Researcher: The target is a vesicle transport v-SNARE N-terminal domain-containing protein from Magnoliopsida.

Target sequence: MEQKKQRISEIKTGLDEAEALIRKMDLEARSLQPSVKAILLAKLREYKSDLNNLKSESKRISSAKVGQAARDELLESGMADTLMVRCQYSIFSS

Starting minibinder: QPLSVRELRRLFRRWKRRNAGEEEEEEEGEEGEEESRARRRPPLMSLRLAAIRPALRALDTGDDDDADEAIRLLKETARVA

Predicted structure:
Amino acid sequence: MEQKKQRISEIKTGLDEAEALIRKMDLEARSLQPSVKAILLAKLREYKSDLNNLKSESKRISSAKVGQAARDELLESGMADTLMVRCQYSIFSS
Amino acid sequence: QPLSVRELRRLFRRWKRRNAGEEEEEEEGEEGEEESRARRRPPLMSLRLAAIRPALRALDTGDDDDADEAIRLLKETARVA
């Protein structure tokens, strides 16, 4: 099941690159003619909204997968070793 | 609204043709606007965003084949940039 972890990591890298591209397109829009600039800025607004949704979805999918993997790992390592002390308390204690 | 992986692959092939400098086969059906020169070369941003959504959806539904294809295309756009 490490394949899904790897895929999630690759998607997060793509999100970072998409964000950098949006920044680059914002800069390039400054030199465009007003009519083309307006169209691009409207598209960039859509892309930014989509990017935010994708980031939220990526975070949600990552959390659900990690939670299941951690539970399976704890069960495999035996209950005597851990009463989920590390996972539960270390998440909350900073 | 999200594209299928098959549609994503079509968009990517079309983008590669235009990037390679081949004559555009697309008709002038949307002609009538002088700014339309820019649409012959869609921005790389459109391709990258178009790949991320299907990949996330495939991960959410557990469709490994679609996830692999979408991620492969996403990586291809990163190379061209």

Modeller: Every structure and every verdict on binding here comes from prediction, not measurement.

Researcher: What does p.Ile52Ala/p.Leu59Phe do in the binder's second helix?

Modeller: It gives a poorer predicted binder than the start, which we keep. One side chain shrinks and the other becomes aromatic, but neither design can be placed reliably on the target, so contacts cannot explain the difference.

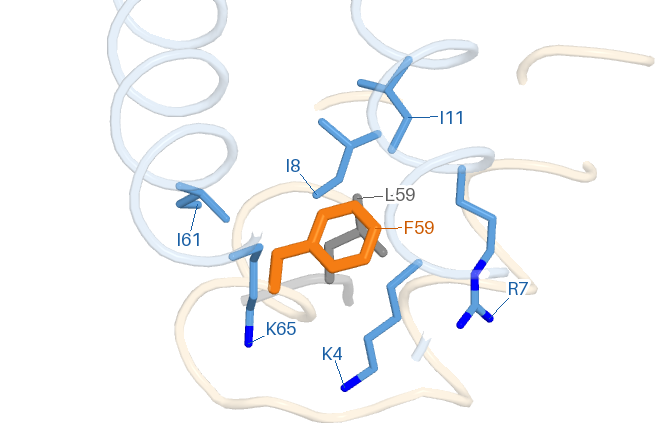
The p.Leu59Phe site, with the old side chain gray, the new one orange, and target residues including Arg7, Ile8 and Ile11 blue. Throughout, dashed lines are the polar contacts of just the one model drawn; only those that persist from model to model count as bonds in the text.

Researcher: And p.Arg41His/p.Pro42Ser/p.Met45Leu, earlier in that helix?

Modeller: Predicted affinity rises, making this the best design so far. A defined binding mode appears: binder Leu45 nestles against target Leu21, Ile22, Met25 and Tyr47, binder His41 meets target Met25, and binder Ser42 grazes the surface. Leucine suits that hydrophobic patch, and removing proline may steady the helix, but the credit cannot be divided.

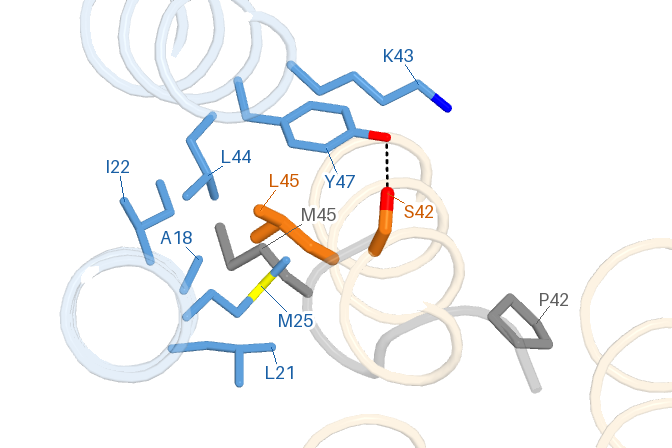
The changes p.Pro42Ser/p.Met45Leu, with target Leu21, Ile22, Met25 and Tyr47.

Researcher: Building on that, what about p.Arg48Met in the same helix?

Modeller: It brings a large predicted loss and is dropped. Binder Arg48 hydrogen-bonds to the backbone of target Glu17, and with methionine there is no dependable placement. Methionine's side chain cannot donate that bond, which this version of the binder may rely on.

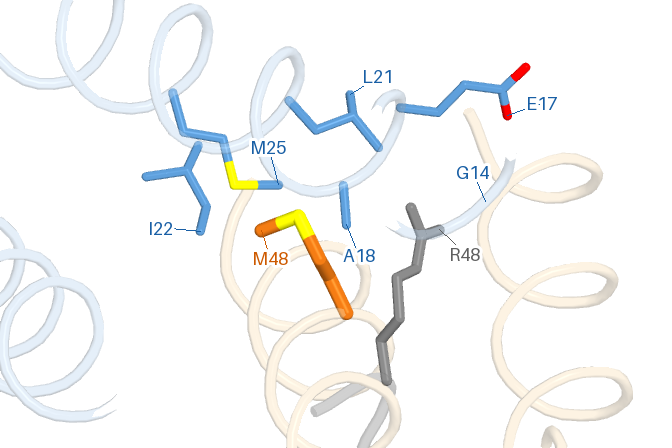
The p.Arg48Met site, with target Glu17, Ala18 and Leu21.

Researcher: How does p.Glu34Leu/p.Leu56Glu fare, also in the second helix?

Modeller: It underperforms badly in silico and is set aside. Binder Glu34 has no lasting contact, whereas binder Leu56 lies against target Ile11, Leu54, Ser58 and Ile61. The candidate's position becomes uncertain, plausibly because a charge enters that largely nonpolar patch, though neither change is isolated.

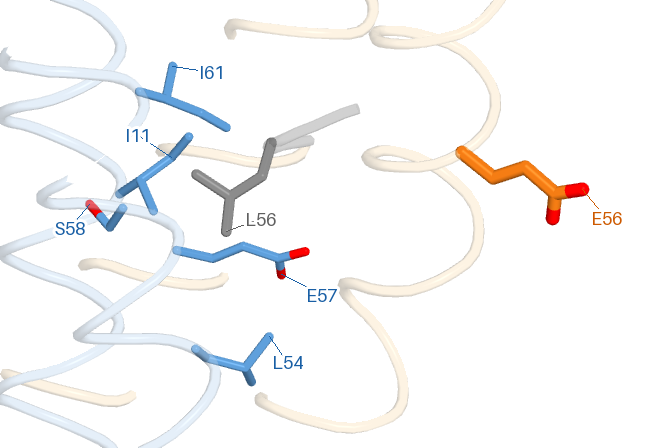
The p.Leu56Glu change laid onto the earlier pose, with target Ile11, Leu54, Ser58 and Ile61.

Researcher: What about p.Glu35Trp/p.Leu49Ile/p.Leu56Asn along that helix?

Modeller: Predicted affinity falls sharply, and none of these is kept. Beforehand, binder Glu35 skims target Val36 and binder Leu49 rests on target Tyr47; afterwards, no clear arrangement emerges. A polar replacement for binder Leu56 is again a suspect, but the bulky tryptophan or the differently branched isoleucine could contribute.

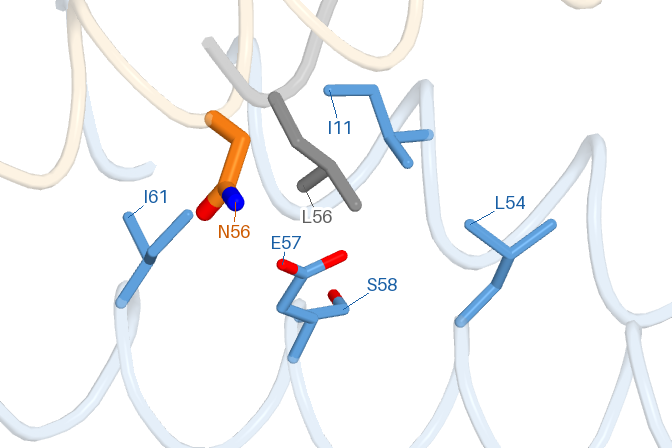
The p.Leu56Asn change laid onto the earlier pose, with target Ile11, Leu54 and Ile61.

Researcher: And p.Leu49His alone?

Modeller: It is predicted to destabilize the complex severely, so leucine stays. Binder Leu49 contacts target Tyr47, while the histidine variant has no trustworthy fit. This single change suggests that a polar ring is a poor substitute for an aliphatic side chain here.

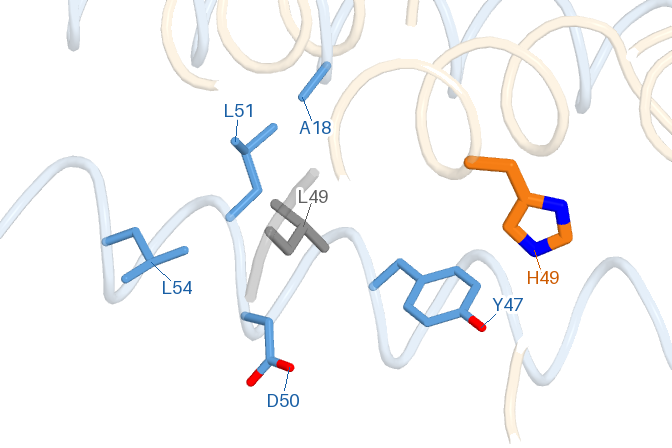
The p.Leu49His site, with target Tyr47, Asp50, Leu51 and Leu54.

Researcher: What happens with p.Leu59Val/p.Asp60Glu, near the end of the second helix?

Modeller: This is a better predicted binder, and both changes carry forward. Binder Val59 retains leucine's contacts with target Arg7 and Ile8 but gives up Ile11. Where binder Asp60 only brushes target Ile61, Glu60 leans on it and forms a salt bridge with target Arg60. Glutamate's longer reach may help, although the valine could matter too.

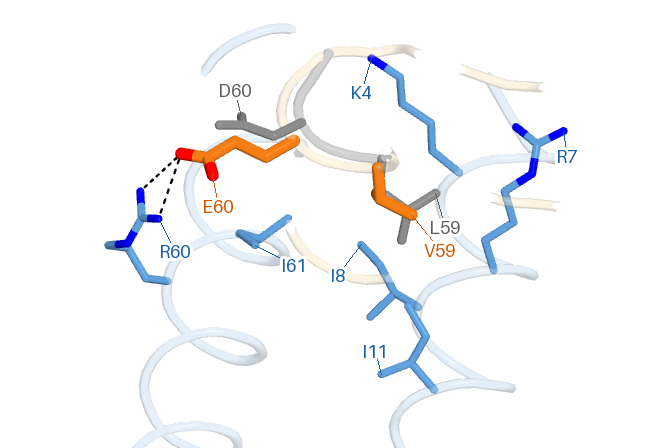
The changes p.Leu59Val/p.Asp60Glu, with target Arg7, Ile8, Arg60 and Ile61.

Researcher: And p.Glu35Val/p.Pro43Thr/p.Ile52Ala, all in that helix?

Modeller: The candidate outperforms in silico and becomes the best design so far. Binder Val35 meets target Val36, as the glutamate now does, and binder position 43 stays off the interface. Binder Ala52 keeps target Leu54 but loses Leu15. Binder Leu45 and Leu74 also lose target Leu21 and Gly14, respectively. These contacts do not explain the gain; proline removal or a better hydrophobic match at binder position 35 might.

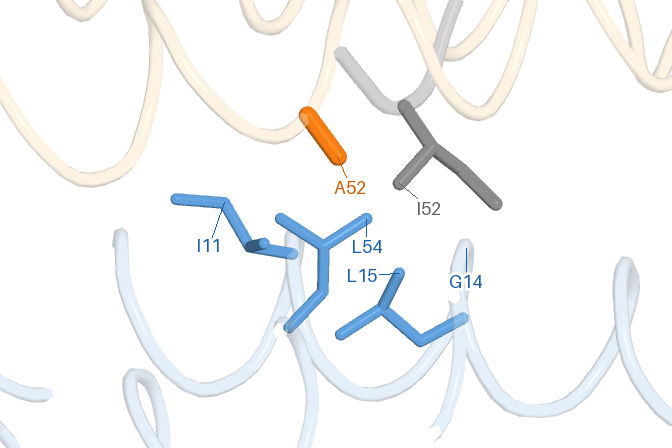
The p.Ile52Ala site, with target Ile11, Gly14, Leu15 and Leu54.

Researcher: What does p.Thr61Glu do?

Modeller: Predicted affinity is about the same, so threonine stays. Neither side chain at this second-helix position engages the target consistently, which may be why the charge is tolerated. Elsewhere, binder His41 picks up target Lys24 without evident benefit.

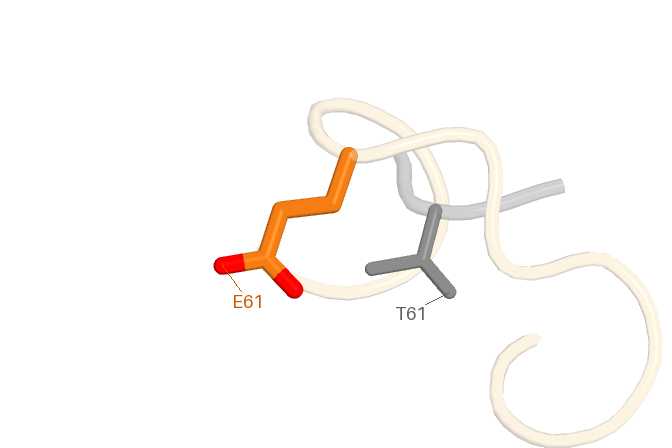
The p.Thr61Glu site, with no target residue near enough to draw.

Researcher: How about p.Leu74Arg, in the third helix?

Modeller: A large predicted loss rules it out. Binder Leu74 sits against target Ile11, whereas arginine only grazes target Glu10. The binder shifts, and its Asp64 and Asp68 lose their salt bridges to target Arg7. A new bridge from binder Arg48 to target Glu17 apparently cannot compensate. The leucine's hydrophobic contact probably helps hold this helix in register.

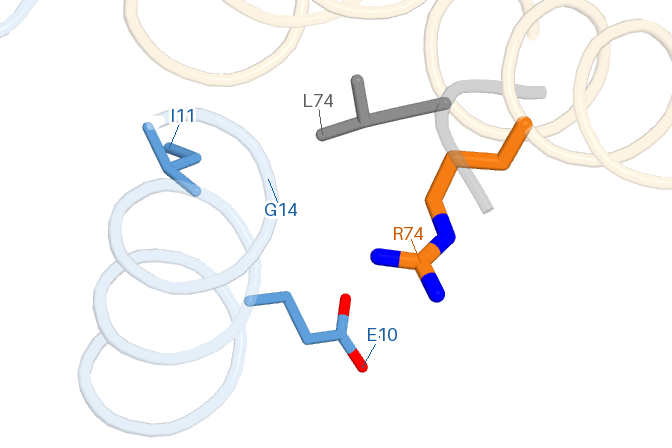
The p.Leu74Arg site, with target Glu10, Ile11 and Gly14.

Researcher: Back in the second helix, what of p.Ala38Ile/p.Arg48Asn/p.Val59Gln?

Modeller: It is a far poorer predicted binder and is discarded. In the best design so far, binder Ala38 lightly touches target Met25, Leu32 and Leu40, binder Arg48 lies on target Ala18, and binder Val59 meets target Lys4, Arg7 and Ile8. The candidate has no settled placement. Polar glutamine beside target Ile8 could be responsible, as could either accompanying change.

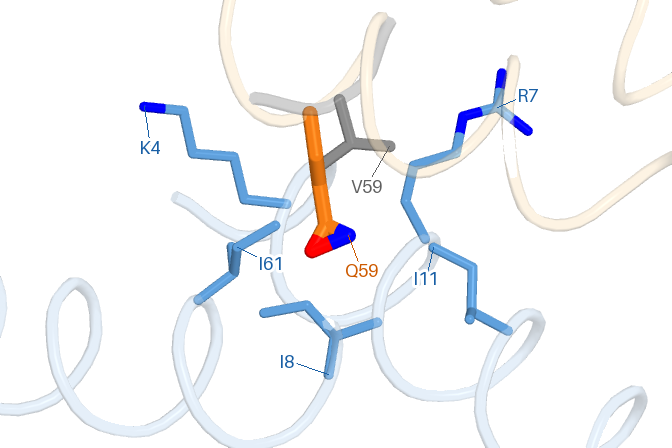
The p.Val59Gln site, with target Lys4, Arg7, Ile8 and Ile11.

Researcher: And p.Ser46Gly/p.Arg48Phe/p.Ala52Asp, in the same helix?

Modeller: Predicted affinity drops steeply, so we keep none of them. The original binder residues contact target Tyr47, Ala18 and Leu54, respectively, while the new ones cannot be located with confidence. Glycine may loosen the helix, phenylalanine may crowd its site, and aspartate would put a charge beside a leucine. Their effects cannot be separated.

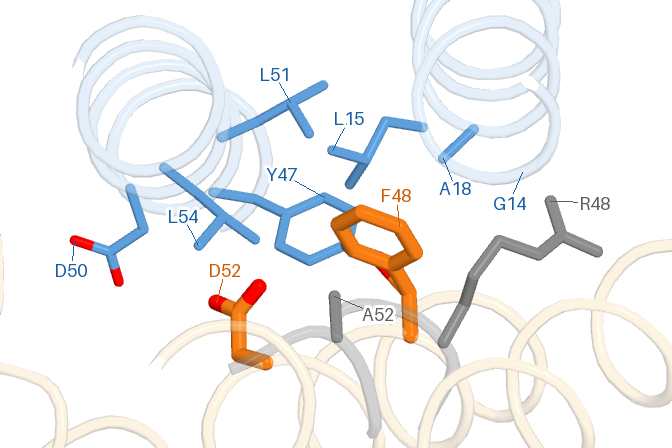
The changes p.Arg48Phe/p.Ala52Asp, with target Leu15, Ala18 and Leu54.

Researcher: What comes of p.Glu34Arg/p.Ala52Ile/p.Glu60Asp along that helix?

Modeller: It performs about equally in silico and is not adopted. Binder Arg34 hydrogen-bonds to the backbone of target Ser31, a residue the glutamate only skims, and binder Ile52 regains target Leu15. Binder Asp60 keeps target Ile61 but lacks the bridge to target Arg60. With other contacts also shifting, gains and losses may cancel.

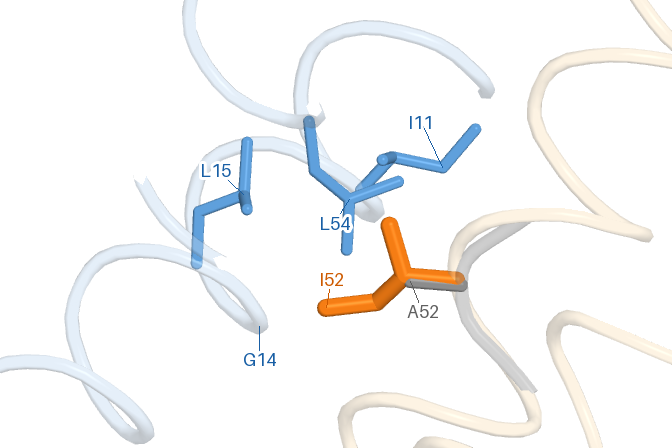
The p.Ala52Ile site, with target Ile11, Gly14, Leu15 and Leu54.

Researcher: How does p.Arg48Asn/p.Val59Trp/p.Asp68Glu do, spanning the second and third helices?

Modeller: It is predicted to destabilize the complex greatly and is left behind. Binder Asp68 normally forms a salt bridge with target Arg7, which binder Val59 also touches. No reliable binding mode remains. Tryptophan may be too large there, but lengthening the acid or disturbing binder Arg48's contact with target Ala18 could also hurt.

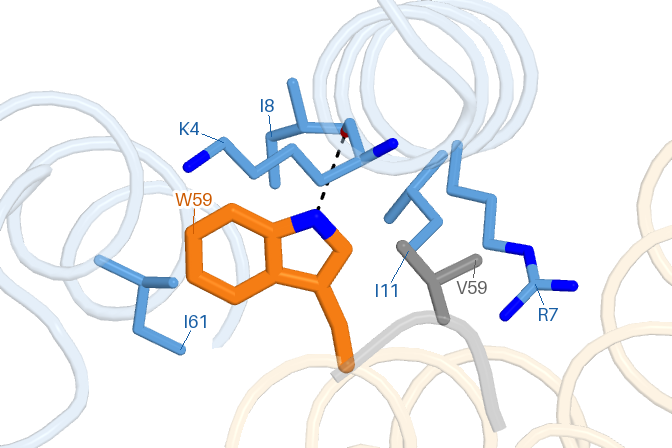
The p.Val59Trp site, with target Lys4, Arg7, Ile8 and Ile11.

Researcher: And p.Gln1Thr/p.Ala55Leu/p.Asp68Asn?

Modeller: This candidate underperforms by a wide margin in silico and is not retained. Binder Gln1, in a loop, has no steady partner, while binder Ala55, in the second helix, sits against target Ile11. The variant's docking is unresolved. Leucine might overfill the alanine's space, and neutral asparagine would forfeit the salt bridge to target Arg7.

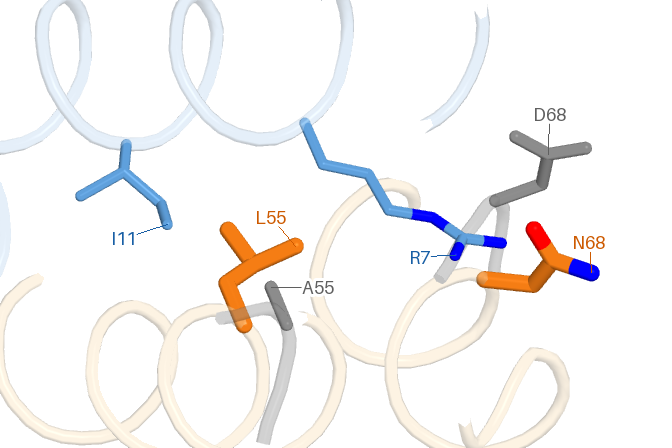
The changes p.Ala55Leu/p.Asp68Asn, with target Arg7 and Ile11.

Researcher: What does p.Arg48Met do on the best design so far?

Modeller: It yields a large predicted gain and carries forward. Here binder Arg48 contacts only target Ala18, whereas methionine lies along both Glu17 and Ala18. Binder Leu45 regains target Leu21, binder Leu74 regains target Gly14, and binder Ala78 reaches target Glu17.

The same change is a large predicted loss in the earlier design, where arginine makes a backbone hydrogen bond. With that bond already absent, a flexible, uncharged side chain may cost little and let the helices fit more closely.

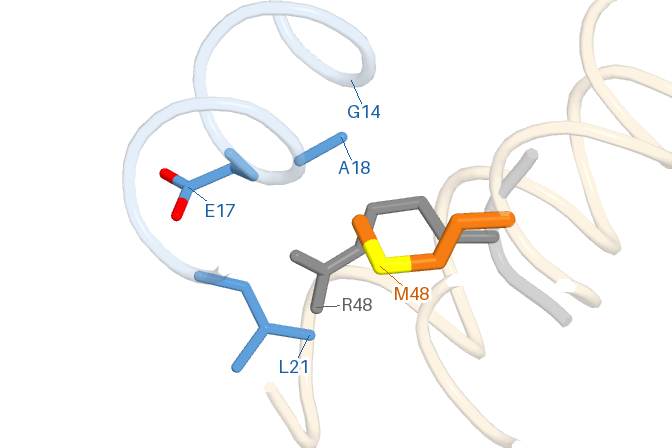
The p.Arg48Met site, with target Gly14, Glu17, Ala18 and Leu21.

Researcher: What about p.Ser42Thr/p.Leu44Ala, in the second helix?

Modeller: Predicted affinity falls a long way, so both original residues stay. Binder Ser42 hydrogen-bonds to target Tyr47 through its backbone and side chain, while threonine merely rests against it. Binder Leu44 covers target Leu21, which alanine no longer reaches. Binder Arg37 and Ala81 also lose target Glu28 and Lys24, respectively. Both polar and hydrophobic losses probably contribute.

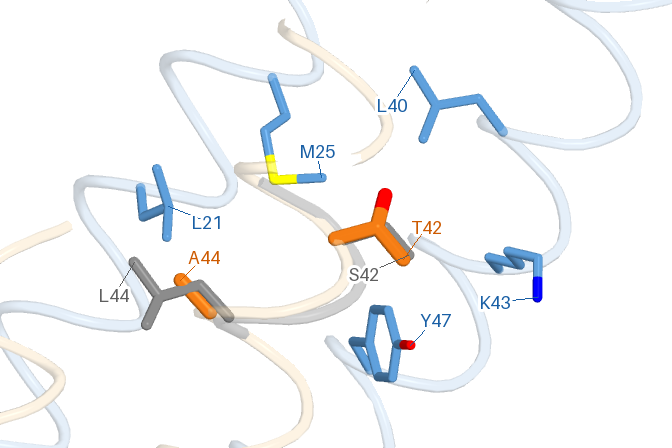
The changes p.Ser42Thr/p.Leu44Ala, with target Leu21, Met25 and Tyr47.

Researcher: And p.Leu3Pro/p.Ala50Gly?

Modeller: Predicted affinity is essentially unchanged, and the pair is not taken up. Binder position 3 is in a loop and position 50 in the second helix, and neither holds a target contact before or after. Binder Leu45 loses target Met25 at no apparent cost.

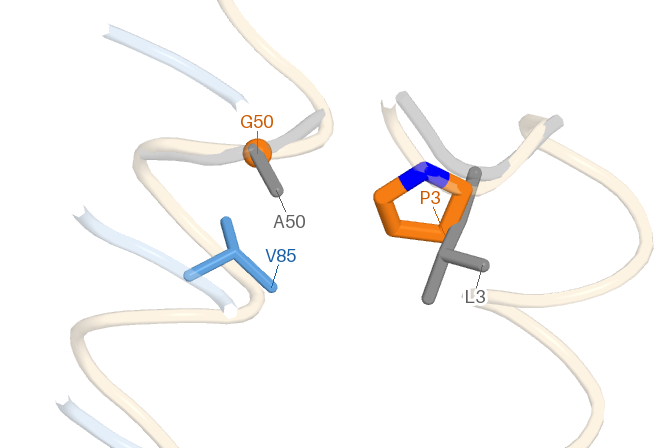
The changes p.Leu3Pro/p.Ala50Gly, with the old binder laid onto the new pose and target Val85 drawn.

Researcher: Which design is best overall?

Modeller: The one combining p.Glu35Val/p.Arg41His/p.Pro42Ser/p.Pro43Thr/p.Met45Leu/p.Arg48Met/p.Ile52Ala/p.Leu59Val/p.Asp60Glu. It is a far better predicted binder than the start, with a confidently modelled interface.

Its sequence: QPLSVRELRRLFRRWKRRNAGEEEEEEEGEEGEEVSRARRHSTLLSLMLAAARPALRAVETGDDDDADEAIRLLKETARVA

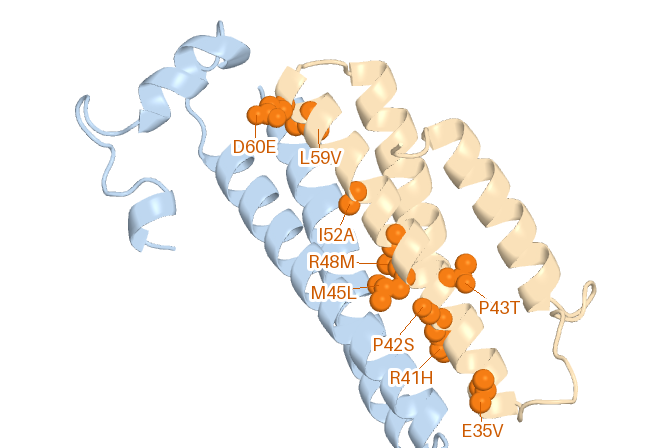
The whole final complex, with the target pale blue, the binder pale orange and side chains that differ from the start as orange spheres.

Researcher: What does this target want from a binder?

Modeller: The predictions favor a hydrophobic stripe along the binder's second helix. Its Leu44, Leu45 and Leu49 cover the target patch around Leu21, Met25 and Tyr47, while its Leu56 and Val59 meet the region of target Ile8, Ile11 and Ile61, supported by Leu74 from the binder's third helix. Binder position 52 appears to accept alanine or isoleucine. Methionine is favored at binder position 48, but only in the later background, where arginine no longer makes its hydrogen bond.

Around that stripe, they favor matched polar partners: binder His41 with target Glu28, binder Ser42 with target Tyr47, binder Glu60 with target Arg60, and binder Asp64 and Asp68 with target Arg7. Binder Arg53 and Lys75 also bridge to target Asp50 and Glu10, though no candidate varies them.

The clearest things to avoid in the binder are histidine at 49 and arginine at 74, each a large predicted loss alone. Combined changes argue less directly against polar residues at 56, glutamine or tryptophan at 59, aspartate at 52, extra bulk at 55, and replacing Ser42, Leu44 or Asp68.